A binder for this site on ACR, a protein from Rhodobacterales, faces a mixed chemical problem. Aromatic side chains lie beside charged ones, across strands, loops and a little helix. Covering the oily parts displaces water, but any polar group buried along the way needs a new partner. The effects described here, like the structures, come from computational prediction, and no binding has been measured.

Target sequence: MTRTALFSFLTTIATATAAFSACSETHVDLKGDWGQARFMVEVADDPAERSQGLMNRENMARSAGMLFVYEFPQRVAFWMRNTLIPLDMIFLDDTGTVQRVHENAIPLDETAIPGGDNIQYVLEINAGLAALYGIDEGTVLRHPSIGENAVWGCKDEN

Starting 66-residue minibinder: QLDPKKVGAYLAENLSEEEGKELIKFLMRRADAEGDEEFVIALMTIFMEYMYEKVGLAGPINFNDF

Predicted structure:
């Protein structure tokens, strides 16, 4: 194996790595001590979209989710009113850091689910996936919607 | 024990939007000071039902501005 062949192999790896780090409106990336994961998302960033959420949907692709975006950190609560899909709810602060995970939210349960006091983003995914991946407090999320305080910026390599 | 949803609907029928927000804000502060998480959840459920009945807001609620 020549030095030229080894150099070509390393170049190919670097190119592939750069492609996986691109930000897009259509997906979120999460990382933590457990590794990384990607979900394809719809963004709910106005009052009407946030109010609708995933209501009345009968299913959602396993790798899909919804990213709720607020203009500033808030004290939030969610519920499962008119929501037929079992969900995990992941509550994030203004840096894109997970502050709380509510696992296995029960379809149609109208009891409030507190998200925390300083929440600016919420990711909803199919129930059980947060536990499967190990998504927990301190996990960081990357998406173009996360502002200047992002701990994992869209221009960051990893 | 009261049903938070029925309480929320009752408040929506009897209080203006501003009155309801101020009442819940006051009670939430007291519940927080006492560390009564169960009461906080009940108050949040009451307010979410109140807002649904009052103005048709069916989705998640922020509690900063009411």

The binder meets the site mainly through its third helix and the loop that follows. Each trial mutates the running best and is compared with it.

Q: In the first trial, is binding to the target preserved with E53->R, in the binder's third helix?

A: Preserved and improved, by prediction, so R53 joins the running best. Neither side chain keeps a steady contact with the target, and the binder's P60 loses touch with target F68. The charge reversal may act indirectly, but the contacts do not explain the gain.

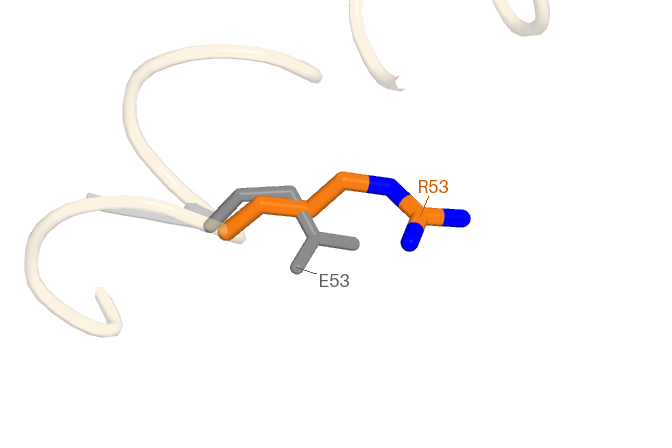
E53->R, with no target residue near enough to draw; close-ups show the old side chain in gray, the new one in orange and target residues in blue. Throughout, dashed lines are the polar contacts of just the one model drawn; the text goes by what most predictions agree on, which may be fewer bonds.

Q: Does I61->F, in the loop, render the binder less effective?

A: No, it is predicted to be about equally effective, and I61 stays. The backbone hydrogen bond to target A77 survives, and the ring adds contact with target W79. The binder's P60 reaches target R50, but its M48 leaves target A77 and F78, and its A58 leaves target M55. Gains and losses may cancel.

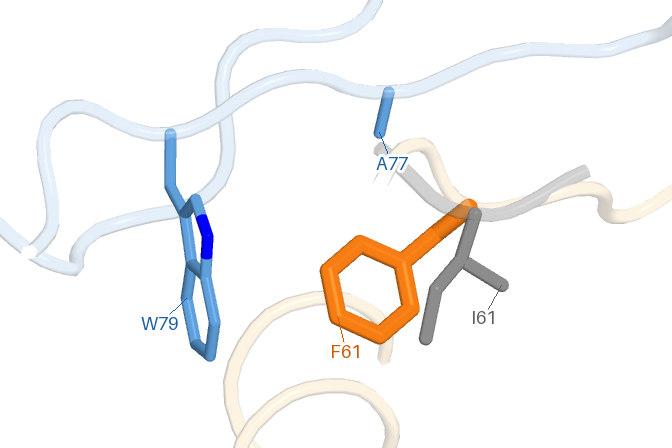
I61->F with target A77 and W79.

Q: Do I41->E in the third helix and F63->I in the loop together leave binding unchanged?

A: No, predicted binding falls sharply, and both are dropped. In the running best, I41 rests against target P114, while F63 lies against target R75 and A77 and makes a backbone hydrogen bond with R75. The variant cannot be placed on the target with confidence. A charge at an oily contact or the loss of a ring could each be costly, and this trial cannot separate them.

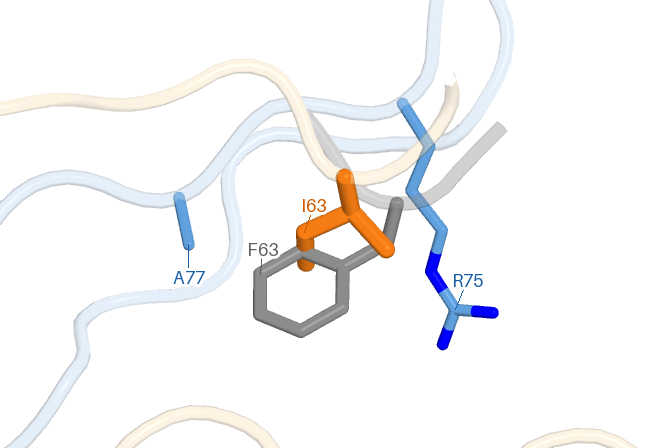
F63->I with target R75 and A77.

Q: Does M48->E, in the third helix, hurt binding?

A: Yes, the prediction is far worse, and M48 stays. Methionine nestles among target A77, F78, W79 and A112, whereas the glutamate variant has no reliable bound arrangement. This largely nonpolar patch probably cannot repay the cost of stripping water from a charge.

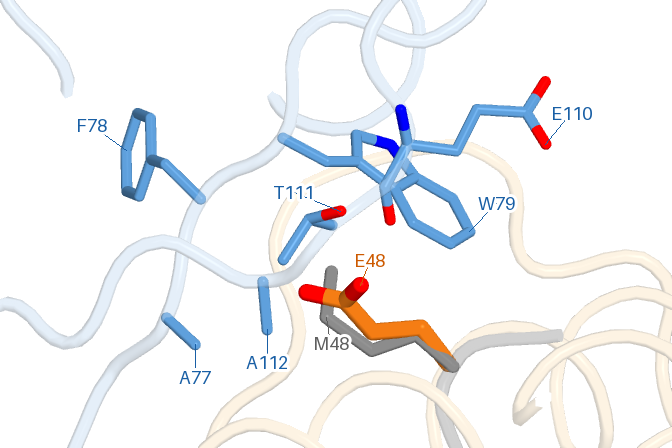
M48->E with target A77, F78, W79, E110, T111 and A112.

Q: Does the loop mutation F63->E, on its own, help or harm binding?

A: It harms predicted binding and is set aside. Glutamate only grazes target Q74 and R75, losing the ring's packing and the backbone bond to R75. The binder's N64 also lets go of both residues, though its I61 gains contact with target A77. A negative charge near arginine looks attractive, but the ring seems to be what seats this stretch of loop.

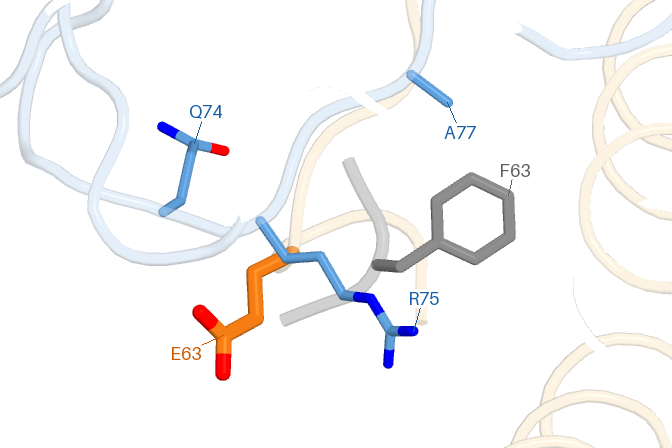
F63->E with target Q74, R75 and A77.

Q: Would the binder bind better or worse after D32->E, in its second helix?

A: Neither, the predictions are similar, so D32 remains. Both acids form a salt bridge with target R75, although the binder's M44 loses contact with that arginine. The bridge apparently tolerates either length.

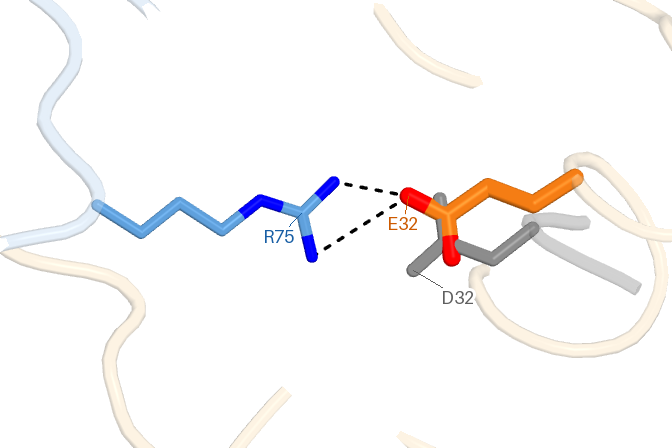
D32->E with target R75.

Q: Is binding preserved in the loop variant A58->G?

A: No, it is predicted to be reduced, and A58 stays. Removing the methyl group ends the contact with target M55. The backbone still bonds to target W79, and new bonds to target S51 do not compensate, nor does the return of binder P60 to target F68. Glycine's flexibility may make the loop costlier to hold in place.

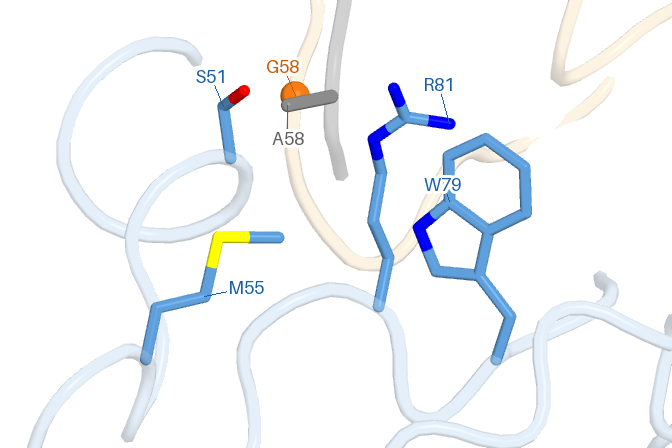
A58->G with target S51, M55, W79 and R81.

Q: Does E49->H, in the third helix, render the binder less effective?

A: No, it is predicted to be more effective, and H49 enters the running best. Glutamate forms a salt bridge with target R81 but also sits near the like charge of target E110. Histidine gives up the bridge and leans against target W79 and E110, while the binder's Y52 gains a hydrogen bond to R81. Contacts from binder K5 to E110 and from binder A58 to target M55 are lost. Relief of charge repulsion is a plausible source of the gain.

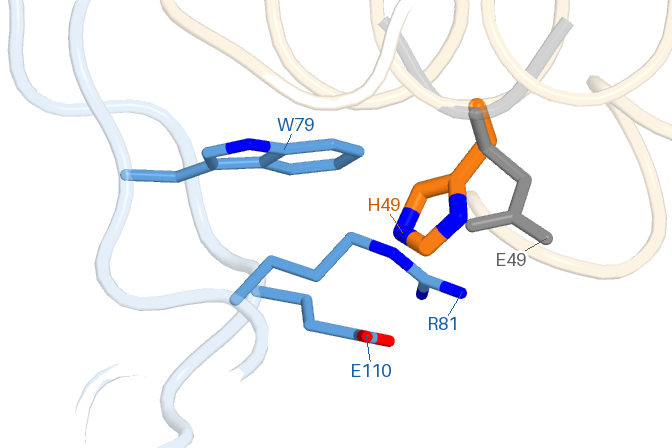
E49->H with target W79, R81 and E110.

Q: Do M48->R in the third helix and L57->F in the loop leave binding unchanged?

A: No, computed binding drops steeply, and neither is kept. Arginine retains methionine's contact with target W79 but loses target A77, F78 and A112. L57 only brushes target S51, and F57 has no lasting contact. A charge at 48 is the likelier cause, given the glutamate result, although the pair leaves that unproven.

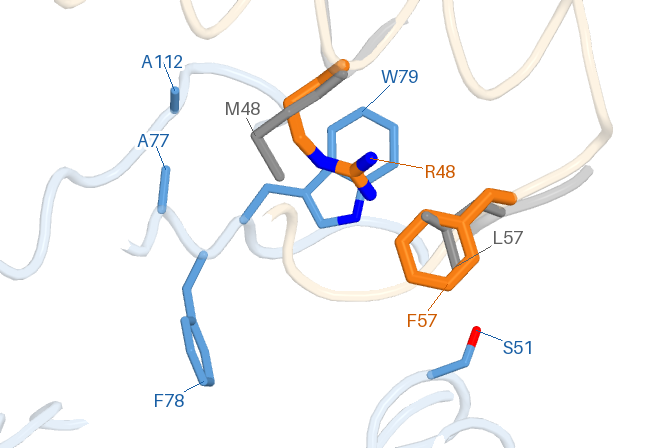
M48->R and L57->F with target S51, A77, F78, W79 and A112.

Q: With H49 now in place, does I61->F hurt binding?

A: No, predicted binding is essentially unchanged, and I61 again stays. The backbone bond to target A77 holds, and the ring meets target W79. The binder's Y52, G59 and P60 gain contacts with target W79, S51 and R50 respectively, but its M48 again loses target A77 and F78. The larger side chain seems only to redistribute the packing.

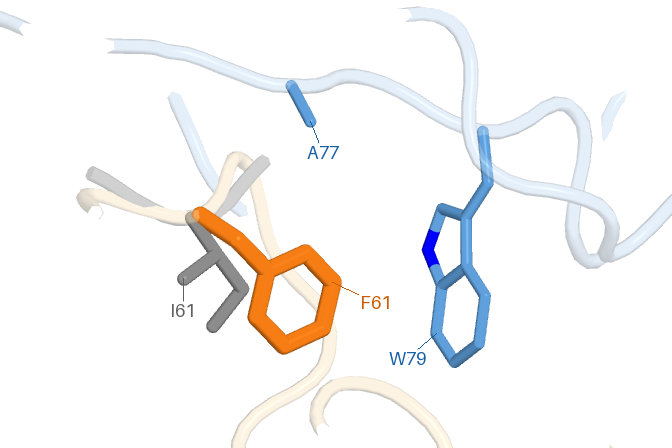
I61->F with target A77 and W79.

Q: Does P60->R, in the loop, help or harm binding?

A: It harms binding in the prediction, so P60 is retained. Arginine keeps proline's contact with target F78, adds target F68 and forms a salt bridge with target E124. These gains do not explain the decline. Proline's rigid ring may help shape the loop for binding.

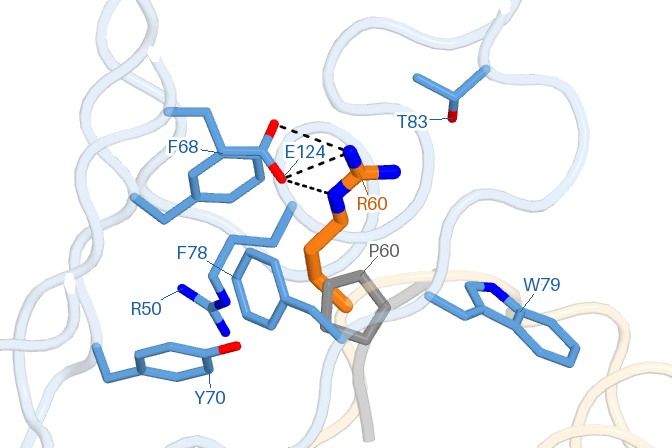
P60->R with target residues including F68, F78 and E124.

Q: Would the binder bind better or worse after N64->D, near the end of the loop?

A: Neither, it is expected to be similar, and N64 stays. Both side chains touch target Q74 and hydrogen-bond to the backbone of target R75. Aspartate also lies against R75, but its charge brings no salt bridge and no evident benefit.

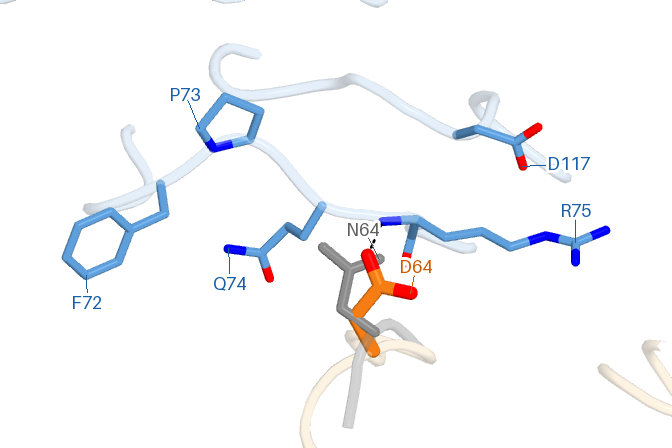
N64->D with target residues including Q74 and R75.

Q: Is binding preserved with H49->N in the third helix and N62->T in the loop?

A: Yes, essentially preserved by prediction, and the running best stands. N49 only skims target W79 and E110, where histidine makes firmer contact. T62 keeps asparagine's packing and hydrogen bond with target Q74 and adds target Y70. The mutations could offset each other, or shedding the negative charge at 49 may matter more than having a ring there.

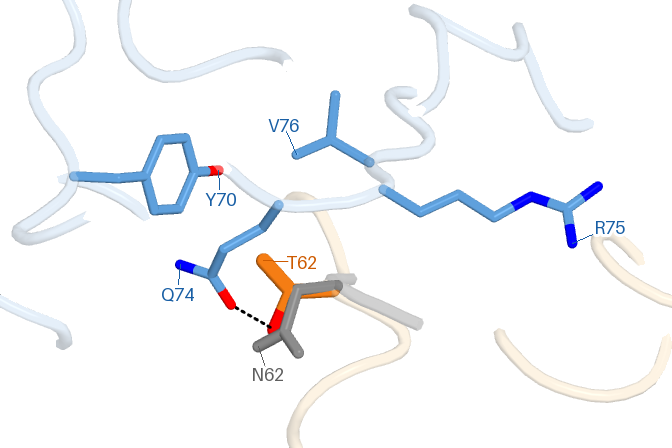
N62->T with target Y70, Q74, R75 and V76.

Q: Does N14->R, in the first helix, render the binder less effective?

A: No, the computed result is more effective binding, and R14 is carried forward. Neither residue holds a contact with the target, so the interface offers no explanation. Arginine generally suits a helix better than asparagine does, which might steady the fold.

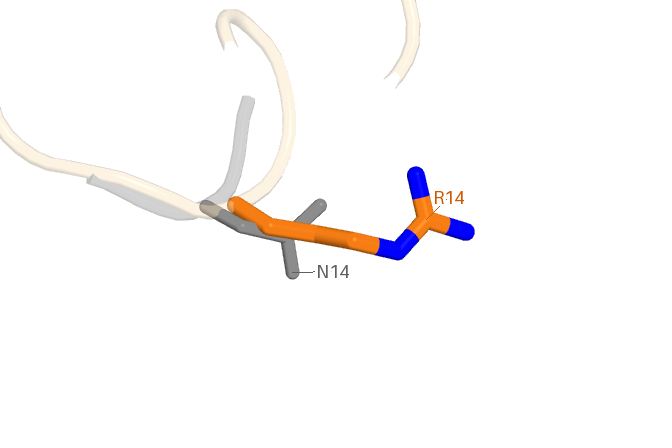
N14->R, with no target residue near enough to draw.

Q: Does Y52->W, in the third helix, leave binding unchanged?

A: No, predicted binding goes down a long way, and Y52 stays. Tryptophan still rests against target R81 but loses tyrosine's hydrogen bond to it. Added contacts from binder A58, P60 and N64 to target M55, F68 and R75 respectively do not rescue it. The missing hydroxyl, the bulkier ring or both may be responsible.

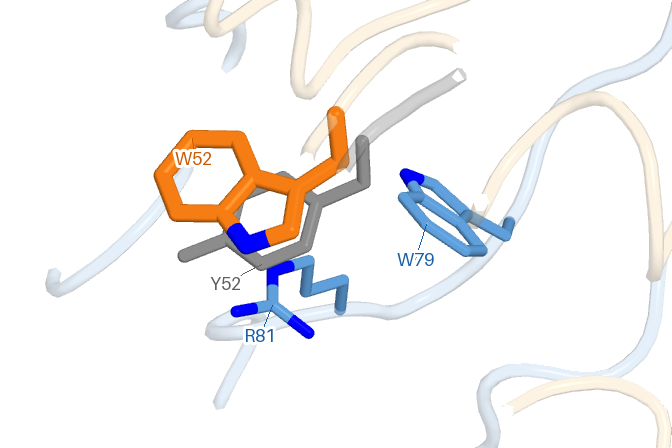
Y52->W with target W79 and R81.

Q: Does I61->E, in the loop, hurt binding?

A: Yes, it is predicted to hurt, and it is discarded. Glutamate makes only glancing contact with target V76 and A77, and the backbone bond to A77 disappears. The binder's A58 also loses its bond to target W79, though its F63 gains target V76. Since isoleucine and phenylalanine both keep the A77 bond, a nonpolar side chain probably helps hold the backbone against this strand.

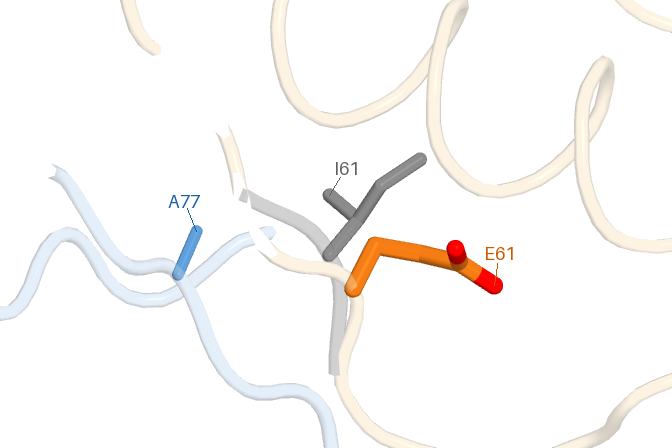
I61->E with target A77.

Q: Does F63->R, in the loop, help or harm binding?

A: It harms predicted binding severely, and F63 stays. Like glutamate, arginine hardly reaches target Q74 and R75, and it forfeits the ring's packing and the backbone bond to R75. The binder's N62 and F66 pick up target Y70 and R75 respectively, without making up the loss. Neither charge seems able to replace the ring, and repulsion from R75 may add to the cost here.

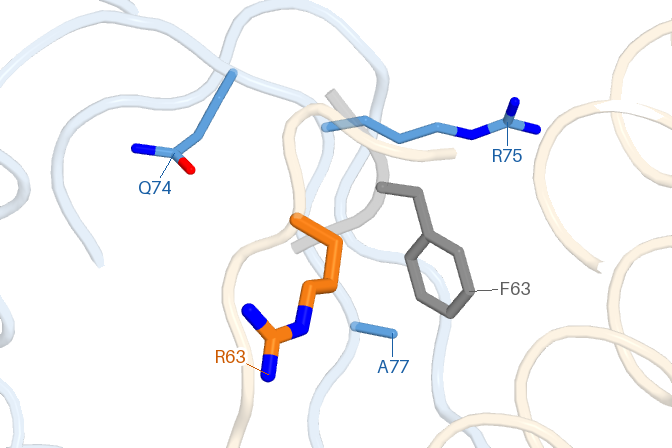
F63->R with target Q74, R75 and A77.

Q: Would the binder bind better or worse after F47->Y in the third helix and N62->V in the loop?

A: Better, according to the prediction, and both join the running best. Position 47 has no steady target contact with either ring. V62 touches target Y70 as well as Q74, which asparagine already reaches. The binder's F63 gains target V76, and its N64 gains a hydrogen bond to Q74. Valine may suit this strand-like stretch, but threonine also reaches Y70 in a pair with no net gain, and neither mutation here is tested alone.

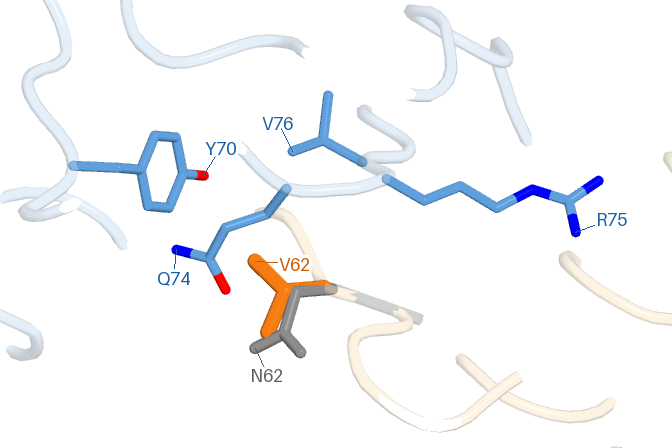
N62->V with target Y70, Q74, R75 and V76.

Q: Is binding preserved in the loop variant A58->L?

A: No, predicted binding is reduced, so A58 remains. Leucine keeps the backbone bonds to target S51 and W79 and adds contact with target M55, so the contacts do not account for the loss. With glycine also worse, alanine may offer the best balance of small size and backbone restraint.

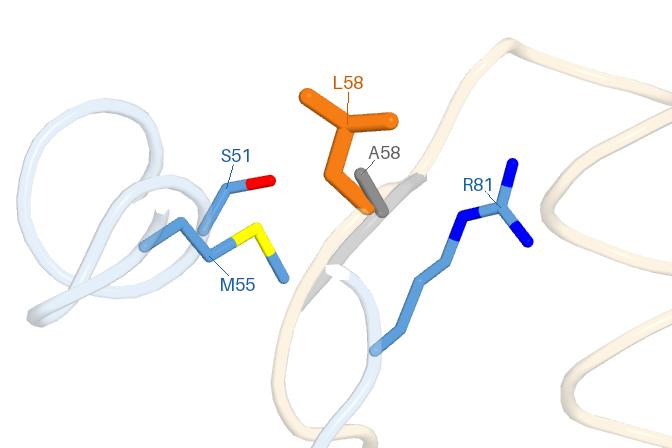
A58->L with target S51, M55 and R81.

The overall best design carries N14->R, F47->Y, E49->H, E53->R and N62->V. It is predicted to bind far better than the starting design, with a confidently modelled interface.

Final sequence: QLDPKKVGAYLAERLSEEEGKELIKFLMRRADAEGDEEFVIALMTIYMHYMYRKVGLAGPIVFNDF

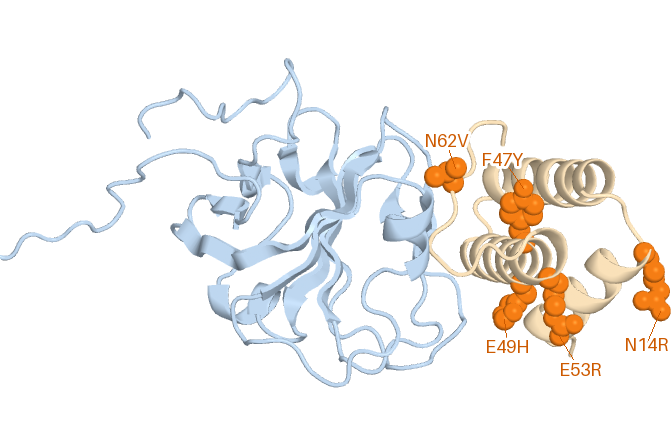
The whole final complex, with the target in pale blue, the binder in pale orange and side chains that differ from the start as orange spheres.

The predictions favor a nonpolar center with polar partners around it. On the binder's third helix, that means methionine at 48 against target A77, F78, W79 and A112, tyrosine at 52 bonded to target R81, and histidine, or perhaps another uncharged residue, at 49 beside target E110. Binder I41 and M44 cover target P114, and binder T45 bonds to the backbone of target A112, though none is tested alone. At the rim, binder K5 pairs with target E110, and either acid at 32 pairs with target R75.

In the loop, the predictions favor side chains that support the backbone bonds to target S51, R75, A77 and W79: alanine at 58, proline at 60, isoleucine or phenylalanine at 61, and phenylalanine at 63. Valine fits at 62 beside target Y70 and Q74, and 64 accepts asparagine or aspartate. Away from the interface, arginine is favored at 14 and 53 for reasons that remain unclear.

The changes to avoid, by these predictions, are charges at 48 or 63, glutamate at 49 or 61, arginine at 60, tryptophan at 52, and glycine or leucine at 58. An extra contact or salt bridge does not by itself make a better predicted binder.